The target was a lasso peptide biosynthesis chaperone of the PqqD family from Parasphingorhabdus sp.

Target sequence: MTTTPMIDDKSRFVRSPDLVASELEGEVVLLSVESSHFYNLNRIGSRIWDLLDQPLSIPEICRELMAQFNVSPTDCESEVRQFIEKMLDQGLFRLA

Starting minibinder: SKKLSLEEKKERQKEFLKIAFAKLKKEVEELFPDDPKLRERLLKDTDKGLELALEKVENAEDLPEYEDEYRPPGGSQVIIHNP

Computed backbone of the complex, before any changes:
């Protein structure tokens, strides 16, 4: 187990500040001003980006995705968790 | 039906990136009105980022088919090294 706090179902996430964004056809391209890294999120990742203009937990994100797409709760939670972890590592999302 | 070849998917993705990065440059041009050094750096980085993103698409061995179908959330990253 690492010394870094583990993400759980009560953890809430939000977009990191100081990103420049453009959106085209439901996909977002992001620039981190601090790092000059660029990210092109796919449509589902871009939907999560949109949702996280306010703090949400993984179960809340999954509820929104399942209302819009045909995906099982177990697959949704697993895939969103992996994505959230990657976005935290890249500095695109933060713990609220 | 609507199945695209890999080369057609690459062309679609390259066109998407060119337009999306042009929009991103416009956002950068309108931000930081009092910091022209930062704006100039970000514009240069955006041009280089597009170049690298297009190269990544050109070298891809697979690309997604449909935008309306659920796929695991994800994306591509392009890193421009900071000195």

The structures and effects described here are computed predictions, and none was verified by measurement.

## Mutant 1: L24W, E67Y, I80Q

With the starting design as the reference, L24W, E67Y and I80Q sharply lowered predicted affinity. The mutant could not be placed reliably on the target, so its contacts offered no explanation. Binder L24, in the first helix, had nestled among target V20, A21, S22, L31 and F38, where tryptophan may have been too bulky. Binder I80 had also rested on target F38, while the backbone of E67 had hydrogen-bonded to target R43.

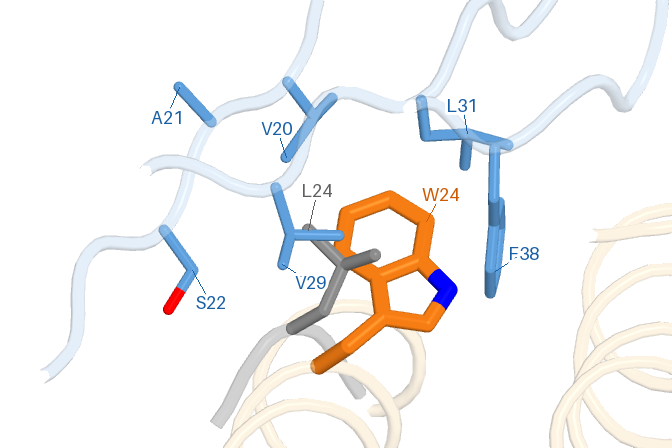
L24W beside target V20, A21, S22, V29, L31 and F38, with the old side chain gray, the new one orange and target residues blue. In every panel, a dashed line is a polar contact in that particular model; the text goes by what most predictions agree on, which may be fewer bonds.

## Mutant 2: E27M, F32R, V78P

Adding E27M, F32R and V78P was predicted to make binding much weaker. Binder V78 had formed a backbone hydrogen bond with target F38; proline, which has no amide hydrogen, lost it and lay against target Y39. Binder M27 still touched target V20, but R32 gave up the phenylalanine's contact with target V33, as did binder L38 and L42. Both strand pairing and hydrophobic contact probably suffered.

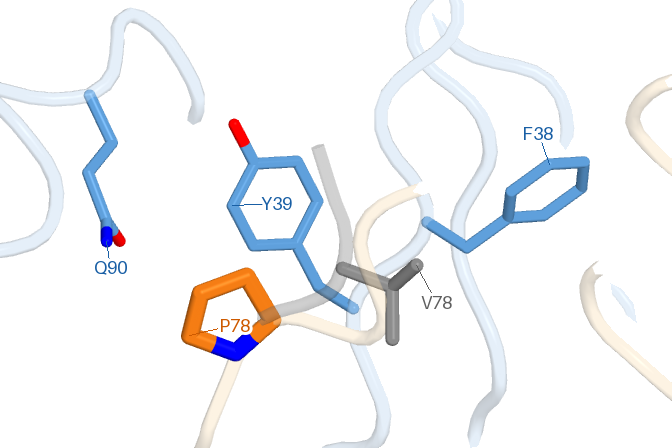
V78P with target F38, Y39 and Q90.

## Mutant 3: F16Y, Q77F, N82S

It seemed from the model that F16Y, Q77F and N82S, placed in the reference, were unfavorable to binding. Binder Y16 stayed against target L24 and E27 but left V29. In the binder's long loop, F77 exchanged the glutamine's hydrogen bonds to target H37, Y39 and Q90 for a backbone bond to N40, with no evident hydrophobic packing in compensation. Binder S82 lost only a marginal contact.

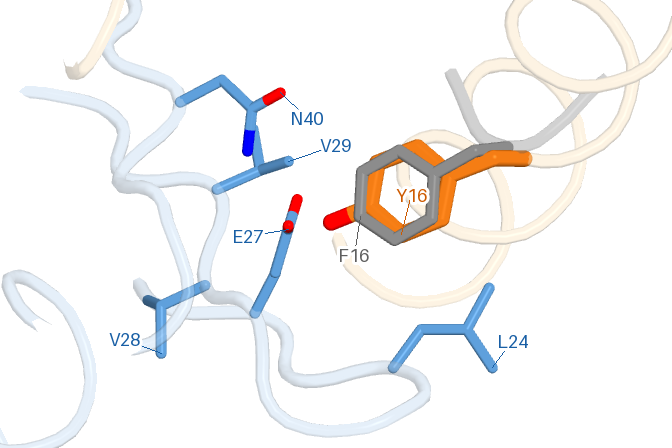
F16Y with target L24, E27, V28, V29 and N40.

## Mutant 4: F16Y, L17Y, D68E

Once the binder acquired F16Y, L17Y and D68E, the complex was predicted to be more stable, and this mutant became the reference. Binder Y16 now hydrogen-bonded to the backbone of target L24 and E27. Where leucine had only grazed target N40, binder Y17 hydrogen-bonded to it and covered V29. Tyrosine's pairing of a ring with a hydroxyl plausibly suited this partly polar surface. The gain came although binder position 68 lost its salt bridge to target R43, and binder Q13 its bond to target N40.

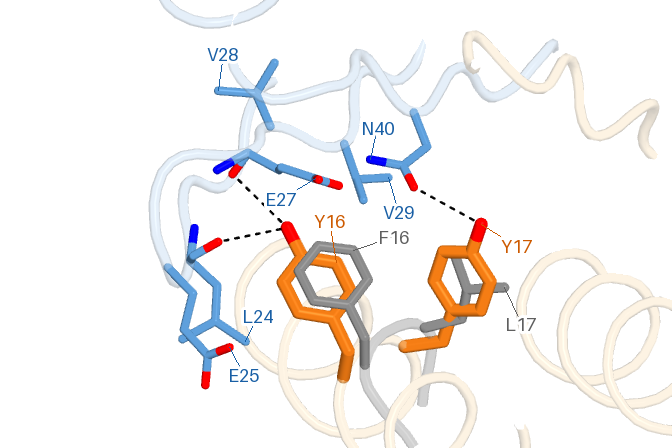
F16Y and L17Y with target L24, E25, E27, V29 and N40.

## Mutant 5: K23M, L42R, D45K

With K23M, L42R and D45K in place, the modelled target was engaged far less well than by the reference. Binder M23 could not reproduce the lysine's hydrogen bond to the backbone of target E23. In the second helix, K45 lost the aspartate's bond to target S36, while R42 stayed against target V33 and bonded to its backbone. Placing more positive charge near binder R41 may have added to the cost.

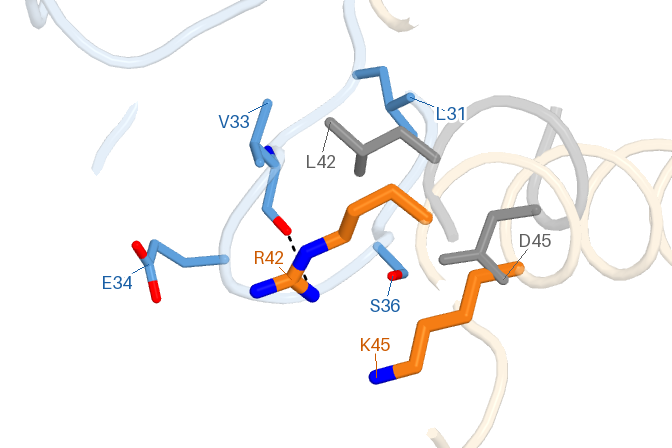
L42R and D45K with target L31, V33, E34 and S36.

## Mutant 6: Y70W, R71Q, H81I

When Y70W, R71Q and H81I were introduced, predicted binding went up, and all were carried forward. Binder W70 retained the tyrosine's contacts with target I44, F69, V71 and E79, including the hydrogen bond to E79, and also reached L65 and C76. The larger indole probably filled this mostly hydrophobic pocket better. Binder Q71 settled against target N42, and I81 traded the histidine's hold on target H37 for contact with F38 and a backbone bond to S36.

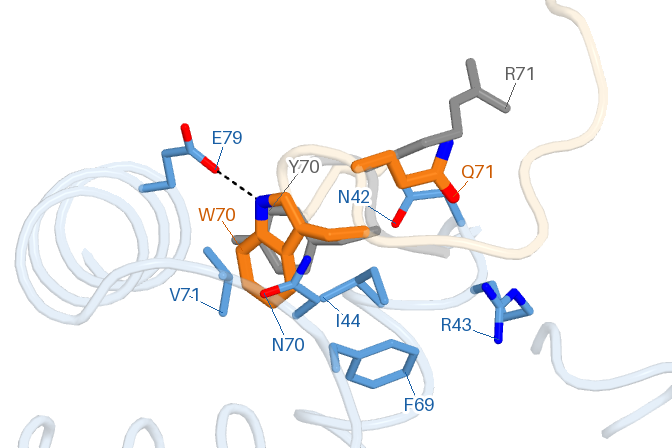
Y70W and R71Q with target N42, R43, I44, F69, V71 and E79.

## Mutant 7: S76V, Q77T, P83N

Against the reference, S76V, Q77T and P83N kept predicted affinity near baseline and were not retained. Binder V76 preserved the serine's backbone bond to target N40, and N83 only brushed target S35 and S36. Binder T77 lost the glutamine's hydrogen bonds to target H37 and Y39, suggesting that these had contributed little.

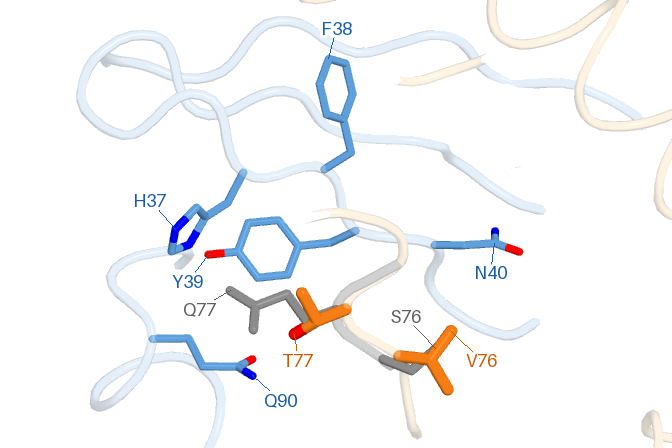
S76V and Q77T with target H37, F38, Y39, N40 and Q90.

## Mutant 8: E27K, P72W, Q77F

Adding E27K, P72W and Q77F was expected to make binding tighter, giving a new reference with a shifted pose. Binder W72, replacing a proline that had touched target N42 and E79, took over the pocket previously occupied by W70. Binder F77 moved from target H37 and Y39 into a site formed by N42, I44, G45, I48, E79, V80 and F83. It had not reached this site in mutant 3, so its benefit probably depended on the rearranged loop. Binder K27 stayed beside target V20 and added a hydrogen bond to the backbone of A21.

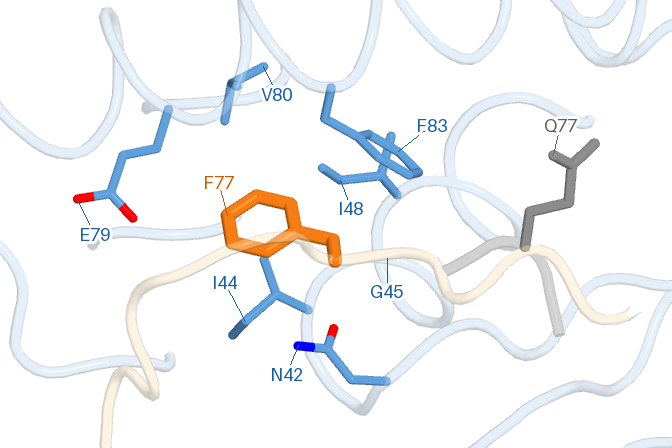
Q77F with target N42, I44, G45, I48, E79, V80 and F83, the old binder superimposed on the new pose.

## Mutant 9: Y16K, E68I, I81A

In the model, Y16K, E68I and I81A appeared strongly unfavorable to binding. Binder K16 formed a salt bridge with target E25 but lost the tyrosine's bonds to the target backbone, and neighboring Y17 left target V29. Binder I68 no longer held target R43, and the small A81 kept target F38 but lost Y39. The new charge pair apparently could not offset these losses.

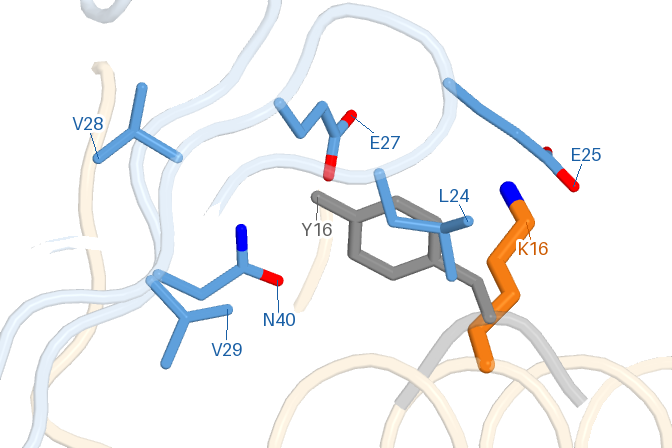
Y16K with target L24, E25, E27, V29 and N40.

## Mutant 10: A20Y, L31S, S76N

Once the binder acquired A20Y, L31S and S76N, the computed complex was much less stable. Binder Y20 kept its backbone bond to target S22 and added contacts with L24, E27 and V29, but perhaps crowded binder Y16, which lost its bond to target E27. The small, polar S31 abandoned the leucine's hydrophobic contact with target V20. Binder position 76 remained peripheral.

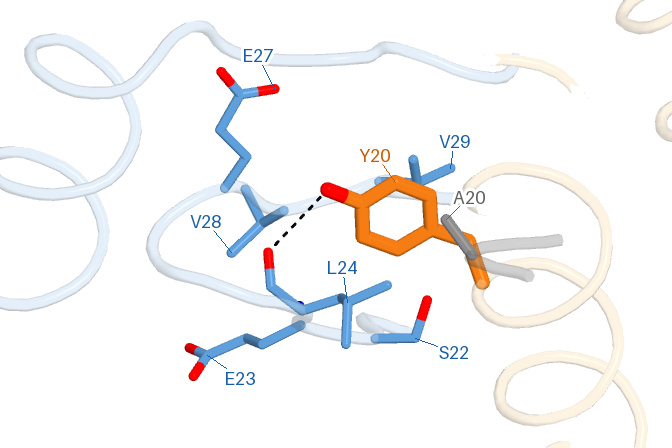
A20Y with target S22, E23, L24, E27 and V29.

## Mutant 11: F21W, R41Y, Y66F

With F21W, R41Y and Y66F in place, predicted engagement of the target was far poorer. Binder W21 touched target V29 and F38 as phenylalanine had, but Y41 lost the arginine's hydrogen bond to target S36, and F66 drew away from target R43. The pose shifted, returning binder W70 to target I44, L65 and F69. The extra bulk at position 21 may have displaced the first helix.

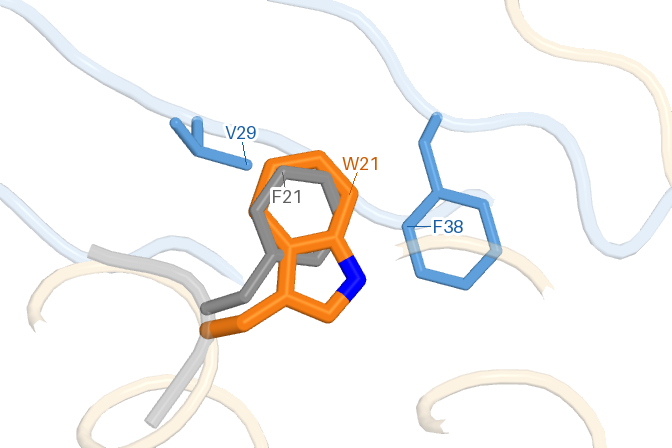
F21W with target V29 and F38.

## Mutant 12: F21Y, R41K, T46D

When F21Y, R41K and T46D were introduced, predicted binding fell steeply. Binder Y21 kept target F38 but lost V29, while K41 remained hydrogen-bonded near target S36 and bonded to the backbone of V33. Binder D46 lost the threonine's contact with target F38. A hydroxyl and a carboxylate were probably poor additions around that aromatic ring.

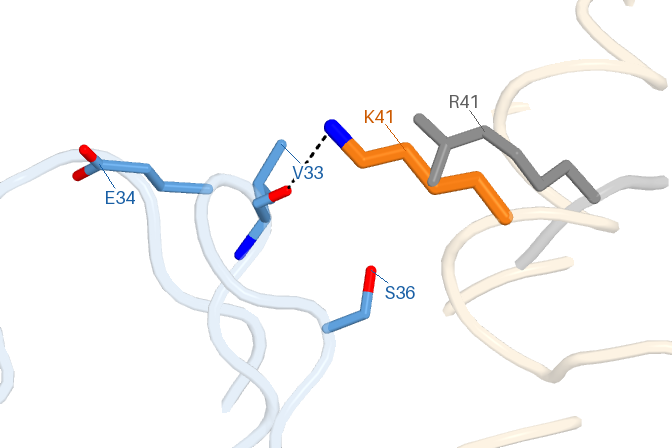
R41K with target V33, E34 and S36, the old binder superimposed on the new pose.

## Mutant 13: L42F, W72L, I81F

Relative to the reference, L42F, W72L and I81F greatly lowered predicted affinity. Binder L72 retained only target E79 from the tryptophan's pocket and made a backbone bond to N42; the pose shifted, and binder W70 moved back in. Binder F81 lost target F38 and Y39, including the backbone pairing. Although binder F42 spread from target V33 to L31 and S36, this apparently did not compensate.

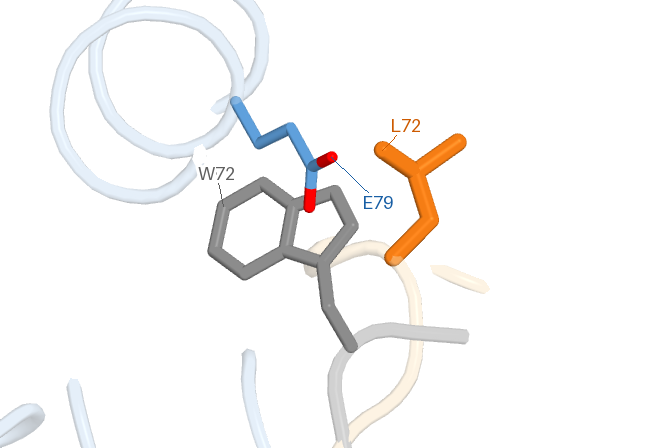
W72L with target E79, the old binder superimposed on the new pose.

## Mutant 14: F21V, L31W, W72T

Adding F21V, L31W and W72T was predicted to make binding far weaker. Binder T72 still hydrogen-bonded to target E79 but lost I44, L65, F69, V71 and C76, suggesting that the indole's bulk mattered more than its hydrogen bond. The smaller binder V21 kept target F38 but lost V29, and W31 merely preserved the leucine's contact with target V20.

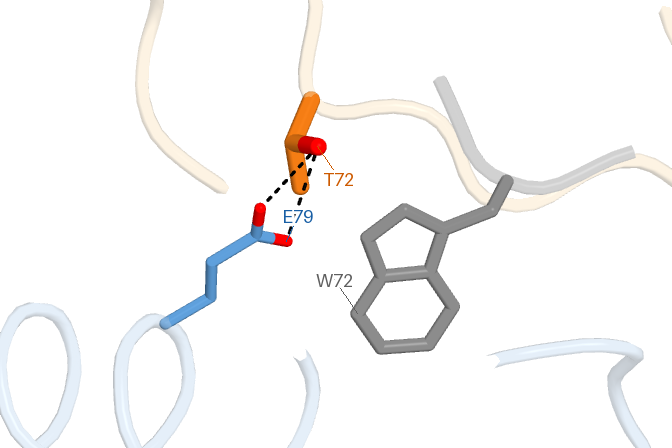
W72T with target E79, the old binder superimposed on the new pose.

## Mutant 15: Y16K, Y66E, I81Y

The predictions suggested that Y16K, Y66E and I81Y were highly unfavorable to binding. As in mutant 9, binder K16 exchanged bonds to the target backbone for a salt bridge with target E25, and binder Y17 left target V29. Binder Y81 kept target F38 but lost Y39. Despite its complementary charge, binder E66 lost the tyrosine's contact with target R43.

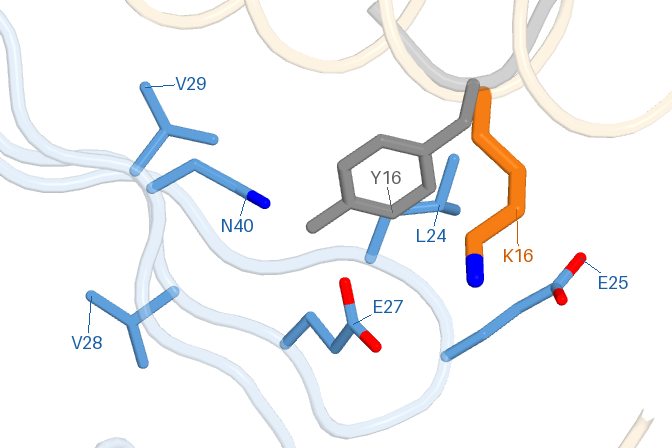
Y16K with target L24, E25, E27, V29 and N40.

## Mutant 16: A20V, D45V, V78A

Once the binder acquired A20V, D45V and V78A, the complex was expected to be less stable. Binder V78 had lain among target Y39, L41, F83, K86 and M87; alanine kept only F83 and a backbone bond to K86, probably leaving the groove underfilled. Binder V45 lost the hydrogen bond to target S36. Binder V20 gained contacts with target S22, E23 and V29, but Y16 again lost a bond to the target backbone.

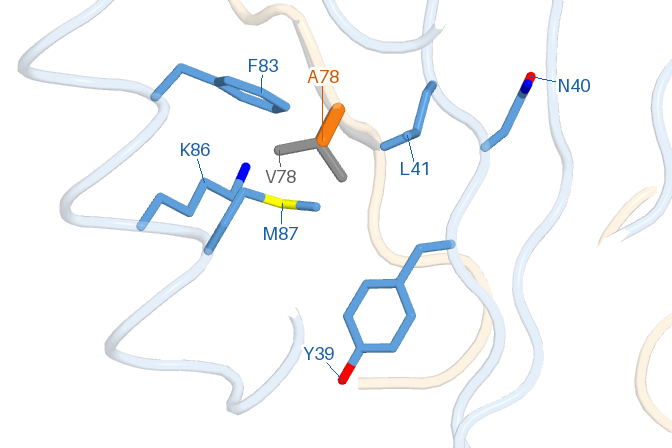
V78A with target Y39, L41, F83, K86 and M87.

## Mutant 17: L24I, L42M, I79V

With L24I, L42M and I79V in place, the target was predicted to be engaged much less well. Binder I24 gained target V29 but lost A21 and F38, while M42 added target L31 to its contact with V33. The backbone partner of binder position 79 changed from target N40 to F38, and W70 re-entered the pocket as the pose shifted. These conservative mutations thus appeared to disturb the strand register, though the contacts did not single out a cause.

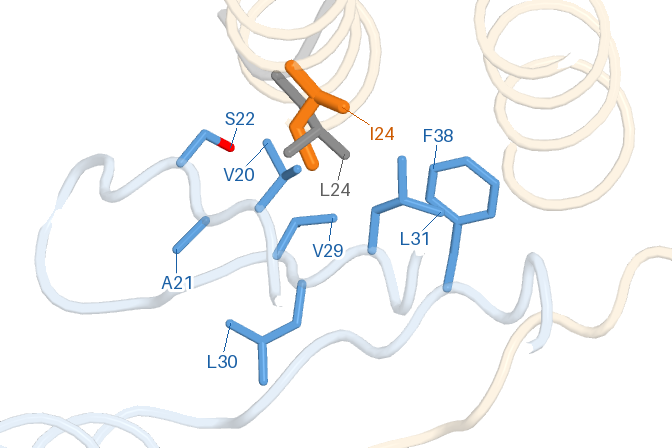
L24I with target V20, A21, S22, V29, L31 and F38.

## Mutant 18: Y16F, Y66D, W70Y

When Y16F, Y66D and W70Y were introduced, predicted binding stayed about the same, and the reference stood. Binder F16 lost the hydroxyl's bonds but lay against target L24, E27 and V29, suggesting that the ring was the important feature. Binder D66 left target R43 at no evident cost. Binder Y70 preserved the backbone bond to target N70, which needed no particular side chain.

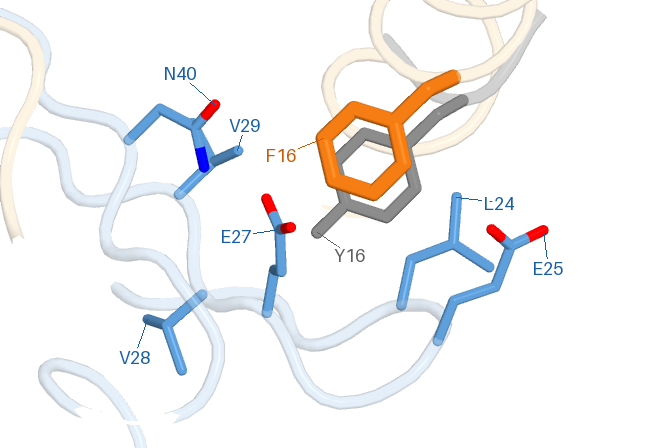
Y16F with target L24, E25, E27, V29 and N40.

## Requirements of the target

The best design was mutant 8, which carried F16Y, L17Y, E27K, D68E, Y70W, R71Q, P72W, Q77F and H81I. Its interface was modelled confidently, and it was predicted to bind far better than the starting design.

Final sequence: SKKLSLEEKKERQKEYYKIAFAKLKKKVEELFPDDPKLRERLLKDTDKGLELALEKVENAEDLPEYEEEWQWPGGSFVIIINP

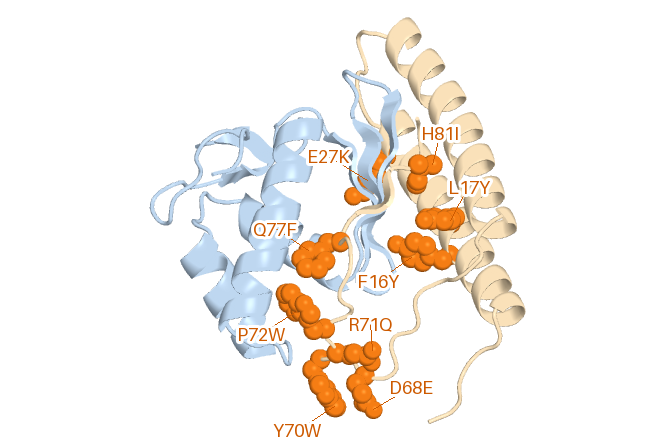
The final complex, with the target pale blue, the binder pale orange and side chains differing from the start shown as orange spheres.

Because mutations were always combined, preferences at single positions remained inferences. The predictions favored large aromatics in the binder's long loop: W72 in the pocket of target I44, L65, F69 and V71, and F77 against target I48, V80 and F83. They favored branched hydrophobic residues at binder positions 78 to 81, with the backbone paired to target F38 and N40 and V78 filling the groove by target F83 and M87.

On the helices, they favored aromatics at binder positions 16 and 17, a small residue at 20, and F21 and L24 against the patch formed by target V20, V29, L31 and F38. Hydrophobic binder L31, F32, L38 and L42 covered target V20 and V33, while binder R41 and D45 hydrogen-bonded to target S36.

The predictions argued against smaller residues at binder positions 72 and 78, proline in the strand, lysine at 16, reshaping 21 or 24, and polar replacements at hydrophobic contacts. Overall, they favored well-filled pockets and intact strand pairing over salt bridges.